# Substitutions in a minibinder against L-dopachrome isomerase

The starting design was an 86-residue minibinder modelled against L-dopachrome isomerase from Valvatida.

Target sequence: MPVLKIITNIPKGEMASDLELKLSNKLKECITQWKEQYFTIWLLPGQRIIRGRDNSPNAIIELYCCAAFNDTETNRQITRLLIEFSSKELGIAQDRMSVLLYRLKSDCVGLANGTLVSDLVPEHTDLHRLSS

Starting binder sequence: GIPFKVKKEGNKYTFESDEFVVEFEVEPDNGVKSIVLYEVDDPNNPVEFNPSKSLLKDLKEQSKSFEEVLDQLADLVVQAYIEFGQ

Structure prediction before any mutation:
């Protein structure tokens, strides 16, 4: 399950009412191997944050995903697309945003009953997608 | 947990929900030989899972029956599929 989290001082009332759906569509362009039905979009508007001693519009974009972010050029494209889109949608200058990419290992994802994803998925590669 | 409809045919258990099917192939000693999940709307793309020995041990200690072990394992397999992806 990819998780896209946006932390910003932009107020909720200045955001499009369908922003979560727009972000989901944009994330699908970035992470084509995942079905959109498994995305989590998490907006934190109206936050008290500063960047460079400055409280003008700013944001931190966090993207968490298993079996992802293993290729530098892909990471460049993902961050470019997320910054460009979020800048347009939120009215934040591109140099006042950053993207943090969190590669989740299968032994760092917890399930019910104290189970880790690694308890169900082979550990020999970081690409633990099973295929038919 | 997910409400599954359970079907047993020989050494095969099928756990069916609205969105997922989890199939187990089992051994006579209550071993799990294979686990396969597919989405109901995407049946030609099955995904294989392999439970660790420690997970199987823990579930067996917590459960009243082998079917309960498989039911809990099916729930966890669906969760792992959602979290880990395709």
């Amino acid at each position: 399950m990819p998780v896209l989290k946006i932390i910003t001082n932009i107020p909720k009332g200045e955001m499009a009412s369908d922003l979560e759906l727009k972000l989901s569509n944009k994330l699908k362009e970035c992470i084509t191997q995942w079905k959109e039905q498994y995305f989590t979009i998490w907006l934190l508007p109206g936050q008290r944050i500063i960047r460079g001693r400055d409280n003008s519009p700013n944001a931190i974009i966090e993207l968490y995903c298993c079996a992802a972010f293993n290729d530098t050029e892909t990471n460049r494209q993902i961050t470019r697309l997320l910054i460009e889109f979020s800048s347009k949608e939120l009215g934040i200058a591109q140099d006042r945003m950053s993207v943090l990419l969190y590669r989740l290992k299968s032994d760092c994802v917890g399930l019910a009953n104290g189970t880790l994803v690694s308890d169900l998925v082979p550990e020999h590669t970081d690409l633990h997608r099973l295929s038919s | 947990g997910i409400p599954f409809k359970v079907k047993k045919e020989g050494n095969k258990y099928t756990f069916e929900s609205d969105e997922f099917v989890v199939e187990f192939e089992v051994e006579p000693d209550n071993g799990v030989k294979s686990i396969v999940l597919y989405e109901v709307d995407d049946p030609n793309n099955p995904v294989e899972f392999n439970p660790s020995k420690s997970l199987l041990k823990d579930l067996k200690e917590q459960s009243k029956s082998f079917e309960e072990v498989l039911d809990q394992l099916a729930d966890l397999v669906v969760q792992a599929y959602i979290e880990f992806g395709q």

The binder's second helix lay across the target, with L76, Q79, A80, E83 and F84 meeting a largely nonpolar surface that included target M1, V109, L111, V117, L120 and V121. On one flank, binder E39 and D42 formed salt bridges with target K35, while F20 packed against target Y38. On the other, binder N50 and S52 made backbone hydrogen bonds to target L120 and D119.

All structures and effects described here are unverified predictions from a structural model. Each candidate was built on, and compared with, the best design so far, called the incumbent.

## Q86→N

The binder's terminal Q86 rested against target K35 and R129. Shortening it was predicted to be neutral for binding, and the starting design remained the incumbent. N86 only grazed target Q33, W34, K35 and L127, suggesting that the original packing contributed little.

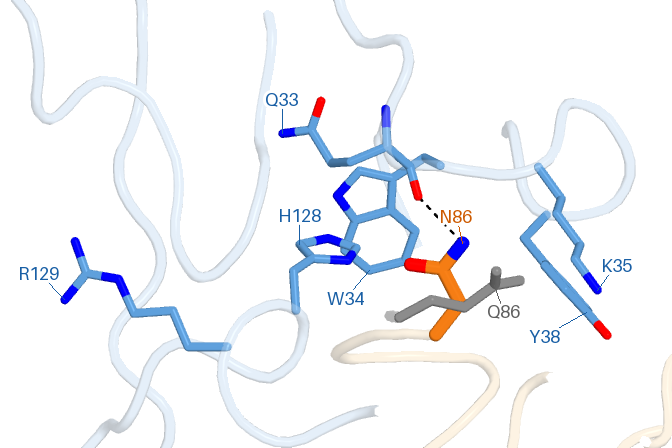
Q86→N near target K35 and R129, with the old side chain gray, the new one orange and target residues blue. In every panel, a dashed line is a polar contact in that particular model; the text counts only contacts that most of the models share.

## N50→K/F84→Y/Q86→N

Binder N50 bonded to target L120, F84 sat among target C66, A67, V117, V121 and R129, and Q86 touched target K35 and R129. These substitutions left predicted affinity about the same and were not kept. K50 preserved the backbone bond and reached target P122, Y84 hydrogen-bonded to the target T125 backbone, and the N86 backbone bonded to target H128. The new contacts brought no evident net benefit.

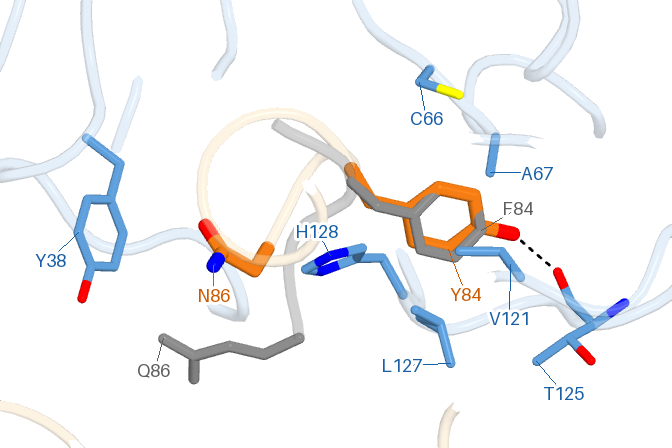
F84→Y/Q86→N with target C66, A67, V121, T125 and H128.

## F49→L/F84→Y/G85→F

Binder F49 packed against target L120 and V121, F84 occupied the pocket by target C66, and G85 skimmed target W34 and R129. For predicted binding, this combination was highly beneficial, and it became the incumbent.

Y84 kept most of the pocket contacts, added target S106, and hydrogen-bonded to target D126 and the backbones of T125 and D126. The backbones of Y84 and F85 bonded to target R129, while L49 retained only target L120. Tyrosine plausibly suited a nonpolar pocket with a polar rim, but the previous candidate had carried it without gain, so no single substitution could take the credit.

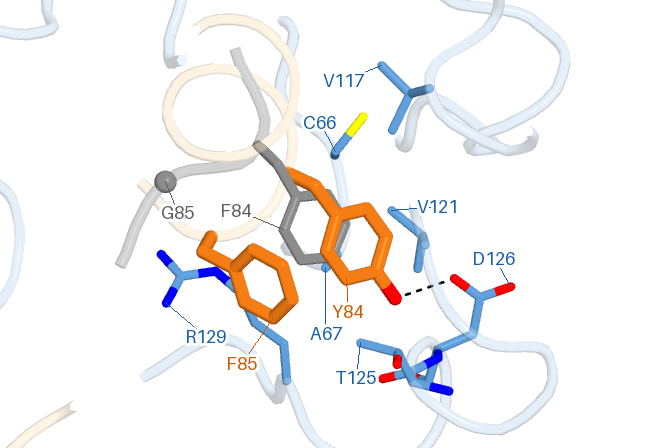
F84→Y/G85→F with target C66, V117, V121, T125, D126 and R129.

## E39→I/D42→N/L59→A

Binder E39 paired with target K35 and hydrogen-bonded to target Y38. Binder D42 and L59 lay at the edge of contact with target K35 and N113, respectively. The model flagged a large affinity loss, and the incumbent stayed. No reliable binding pose emerged, possibly because both negative charges beside the target lysine were gone.

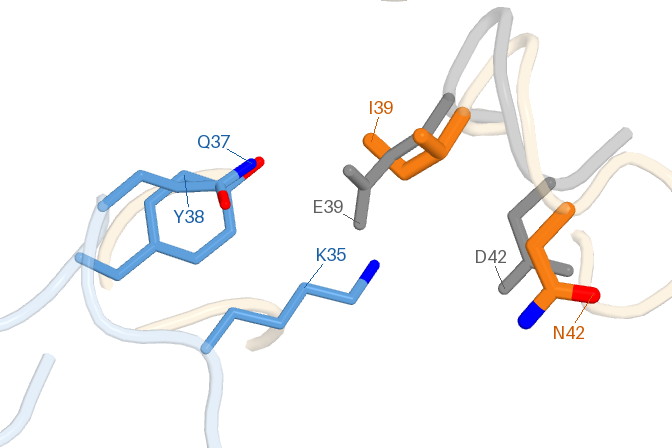
E39→I/D42→N overlaid on the incumbent's pose, near target K35, Q37 and Y38.

## F20→Y/E39→K/Q79→S

Binder F20 and E39 both touched target Y38, E39 paired with target K35, and Q79 packed on target L111 while bonding to the A112 backbone. After these substitutions, predicted affinity was much lower, and they were discarded. Y20 gained a hydrogen bond to target Y38, but S79 lost the bond to target A112, and K39 placed a positive charge near target K35. Replacing attraction with repulsion probably contributed.

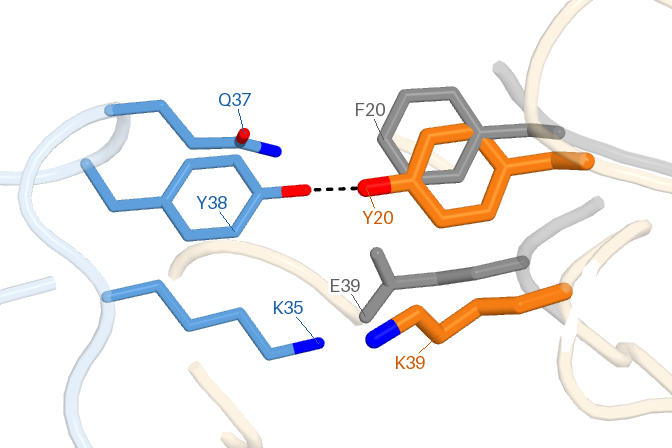
E39→K/F20→Y with target K35, Q37 and Y38.

## Y81→W/E83→F/Q86→S

Binder Y81 brushed target Y38, and E83 lay against target M1, V109 and V117. Binder Q86 now touched target Y38 and made a backbone bond to target R129. The computed verdict was a probable loss in affinity, so the incumbent held. W81 packed on target Y38 and F83 exchanged target V117 for L111, but hydrogen bonds from binder E39, Q79 and position 86 disappeared. The larger rings may have displaced neighboring contacts.

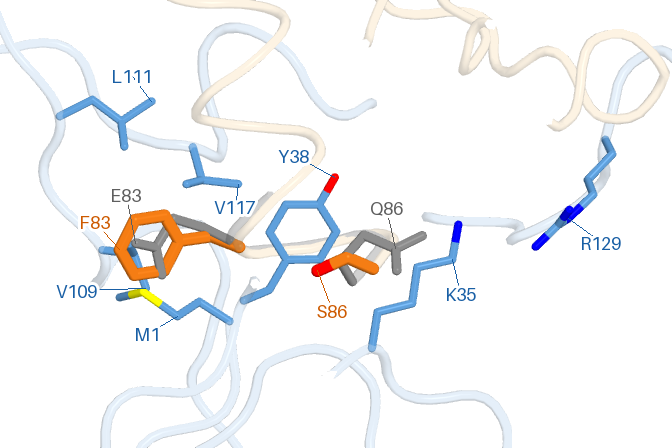
E83→F/Q86→S with target M1, Y38, V109, L111 and R129.

## D42→E/E83→A/Y84→N

Binder D42 scarcely reached target K35, whereas E83 covered target M1, V109 and V117, and Y84 filled its pocket. This set was predicted to be detrimental to binding and was dropped. E42 formed a salt bridge with target K35, but A83 kept only its backbone bond to target M1, and N84 lost the tyrosine's hydrogen bonds and much of its packing. A peripheral ion pair apparently could not compensate for shrinking two central side chains.

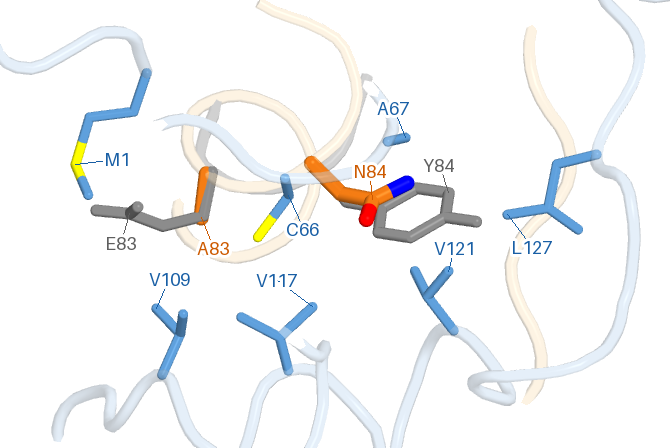
Y84→N/E83→A with target M1, C66, V109, V117 and V121.

## E83→K

Binder E83 made a backbone bond to target M1 and packed against M1, V109 and V117. This single substitution sharply reduced predicted affinity and was rejected. The model could not place the binder with confidence. Lysine may have been unwelcome both on this nonpolar patch and near the target's amino terminus, which can also carry a positive charge.

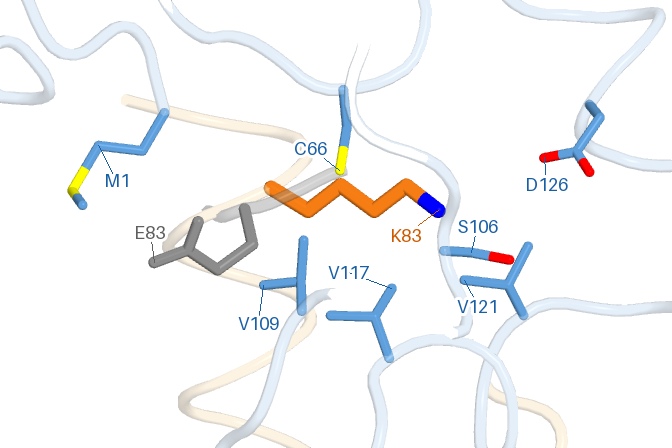
E83→K overlaid on the incumbent's pose, near target M1, V109 and V117.

## N50→I/L76→E/Q79→M

Binder N50 bonded to target L120, L76 packed on target A112 and T115, and Q79 bonded to the target A112 backbone. For modelled binding, the combination was very harmful, and the incumbent was retained. No dependable pose was found. Putting a charge at a packing site and removing the amide at 79 were both plausible causes.

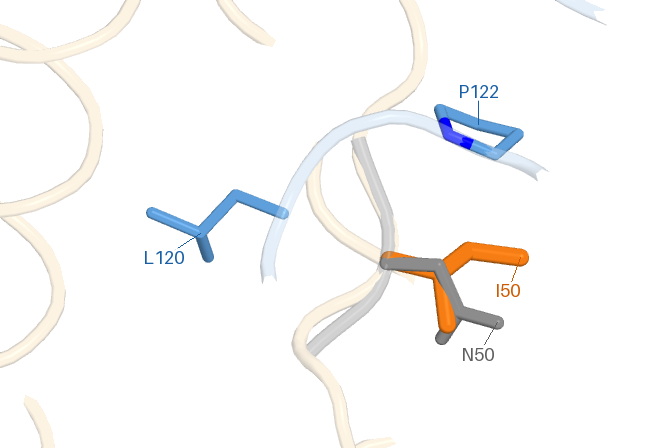
N50→I overlaid on the incumbent's pose, beside target L120 and P122.

## L59→A

Binder L59, in the first helix, made only glancing contact with target N113. The prediction indicated little effect on affinity, and the substitution was not adopted. A59 had no steady target contact, and the hydrogen bonds from binder Q62 to target N113 and binder Q86 to target R129 lapsed without evident cost. This pointed to the lost acids as the likelier problem in E39→I/D42→N/L59→A.

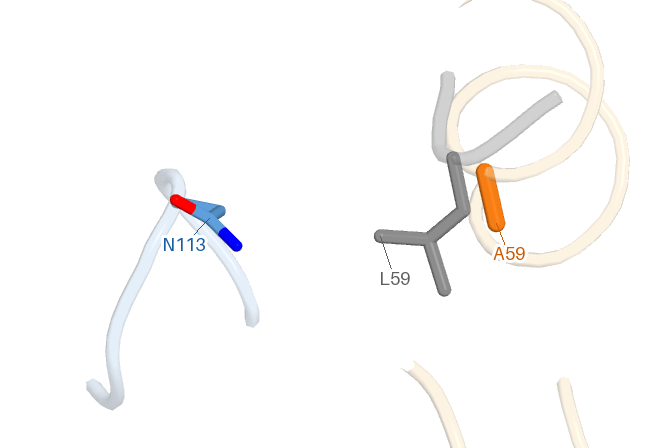
L59→A beside target N113.

## S54→L/Y84→W/Q86→V

Binder S54 grazed target D119, Y84 bonded to target T125 and D126, and Q86 contacted target Y38 and R129. With these substitutions, expected affinity was far lower, and the incumbent stood. The pose became uncertain. Tryptophan is bulkier than tyrosine and lacks its hydroxyl, so it may have fitted the pocket poorly, although its effect was not isolated.

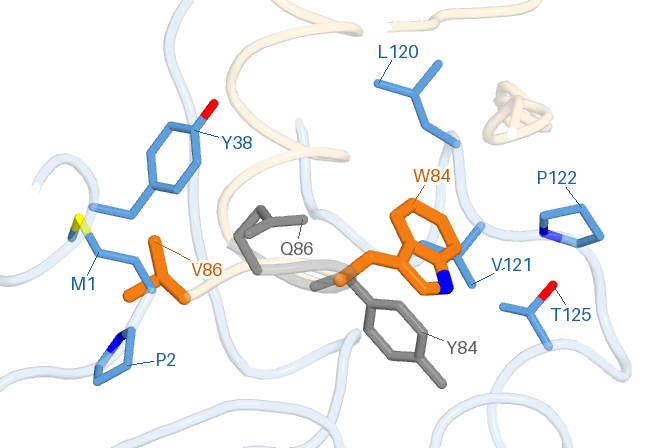
Y84→W/Q86→V overlaid on the incumbent's pose, with target Y38, V121 and T125.

## D42→M/Y81→V/F85→H

Binder D42 and Y81 lightly touched target K35 and Y38, respectively, and the F85 backbone bonded to target R129. The model's reading was a probable large loss in affinity, and the candidate was set aside. It yielded no convincing pose. The sparse original contacts did not explain so large an effect.

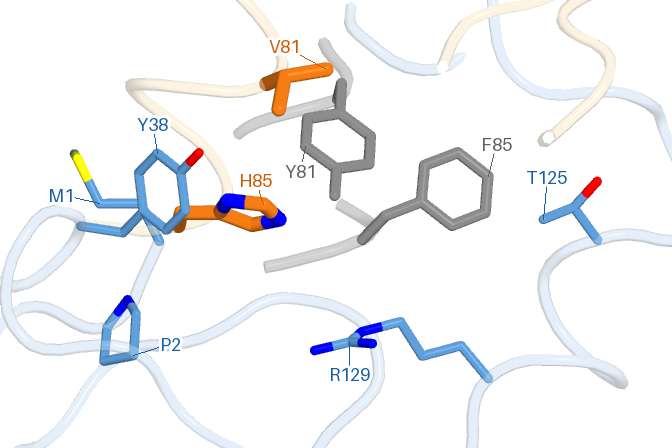
F85→H/Y81→V overlaid on the incumbent's pose, with target M1, Y38 and R129.

## E83→M

Binder E83 held its carboxylate near the nonpolar side chains of target M1, V109 and V117. Methionine was predicted to be beneficial for binding, and this candidate became the incumbent. M83 kept the backbone bond to target M1 and packed on M1 and V109, while binder F85 gained contact with target V121. Since some other contacts were lost, the benefit probably came from covering the patch with a flexible side chain that had no charge to bury.

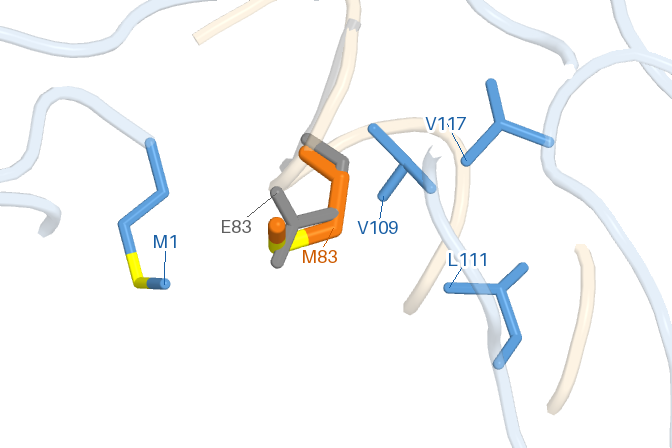
E83→M with target M1, V109, L111 and V117.

## L76→K/A80→Y/Y84→R

Along the binder's second helix, L76 met target A112 and T115, A80 met target L120, and Y84 filled the pocket. These substitutions greatly reduced computed affinity and were not carried forward. No trustworthy pose remained. Two positive charges on the packing face, plus a ring where a methyl group had fitted, probably disrupted the interface together.

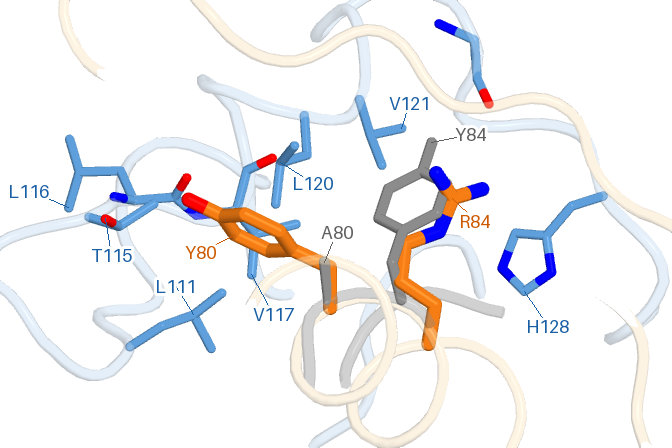
Y84→R/A80→Y overlaid on the incumbent's pose, with target T115, V117, L120 and V121.

## L73→F

Binder L73, also in the second helix, only just reached target L120. For predicted binding, phenylalanine was harmful, and the incumbent was unchanged. F73 did pack on target L120, but binder E39 lost target Y38, and binder D42 lost the salt bridge to target K35 that it made in the incumbent. The extra bulk may have shifted the binder, improving one flank at the other's expense.

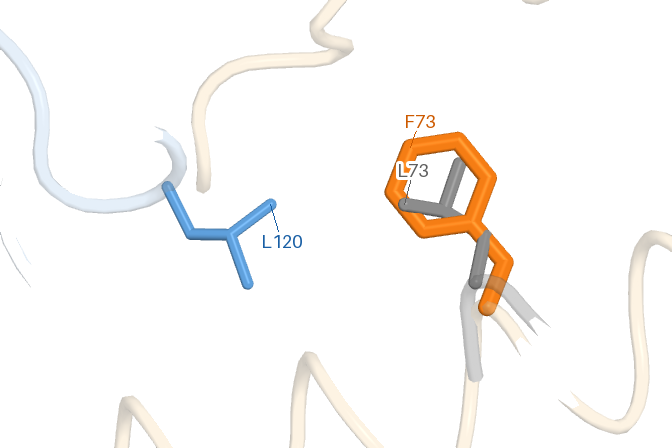
L73→F beside target L120.

## N50→W

Binder N50 held target L120 through a backbone hydrogen bond. The model suggested no appreciable change in affinity, so the incumbent remained. Like lysine earlier, tryptophan preserved that bond and added packing on target P122. A contact made through the backbone could apparently accommodate very different side chains.

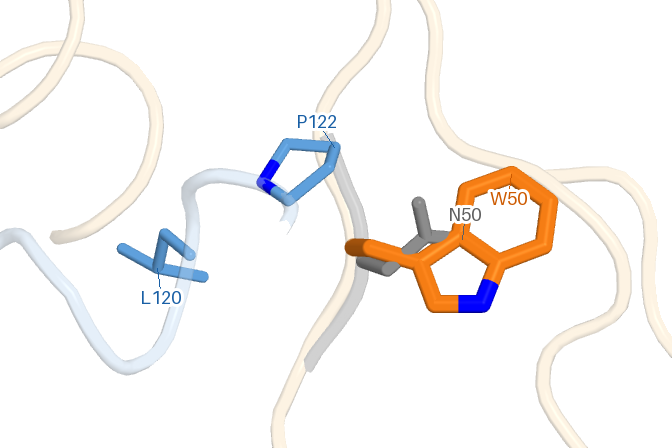
N50→W with target L120 and P122.

## D42→Q/Q62→R/V77→Y

Binder D42 paired with target K35, Q62 hydrogen-bonded to target N113, and V77 skirted target L120. After these substitutions, modelled affinity was much lower, and they were not kept. The binder had no well-defined pose. Loss of the salt bridge or crowding near target L120 could have been responsible.

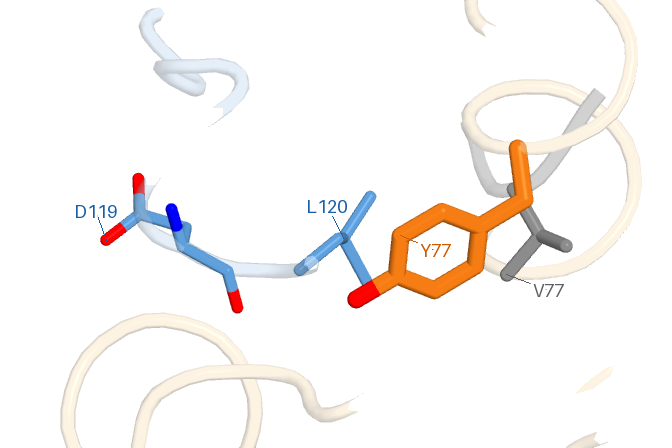
V77→Y overlaid on the incumbent's pose, near target D119 and L120.

## The resulting design

The best design carried F49→L/E83→M/F84→Y/G85→F. It was predicted to bind far better than the starting design, with a confidently modelled interface.

Final binder sequence: GIPFKVKKEGNKYTFESDEFVVEFEVEPDNGVKSIVLYEVDDPNNPVELNPSKSLLKDLKEQSKSFEEVLDQLADLVVQAYIMYFQ

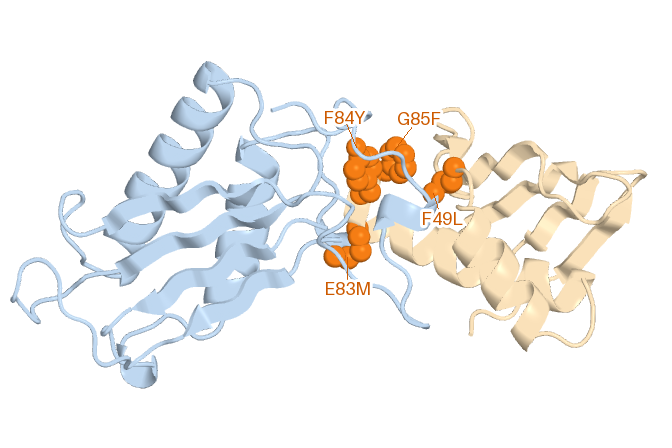
The final complex, with the target pale blue, the binder pale orange and the substituted side chains as orange spheres.

## What this target wants from a binder

The predictions favored an interface centered on the binder's second helix. At 83 they favored flexible, uncharged methionine against target M1 and V109. At 84 they favored tyrosine, packing among target C66, A67, V117 and V121 and bonding to T125 and D126, though its gain appeared only alongside binder L49 and F85. The best design also kept nonpolar L76, small A80 against target L120, and the Q79 amide bonded to target A112.

On the flanks, the predictions favored acidic binder residues at 39 and 42 facing target K35, and backbone bonds from 50 and 52 to target L120 and D119. Binder positions 50, 59 and 86 each tolerated change without gain.

The clearest substitutions to avoid were lysine at binder 83 and phenylalanine at 73, each unfavorable alone. Combined substitutions argued more tentatively against a positive charge at 39, either charge at 76, large rings at 77 or 80, and asparagine, tryptophan or arginine at 84.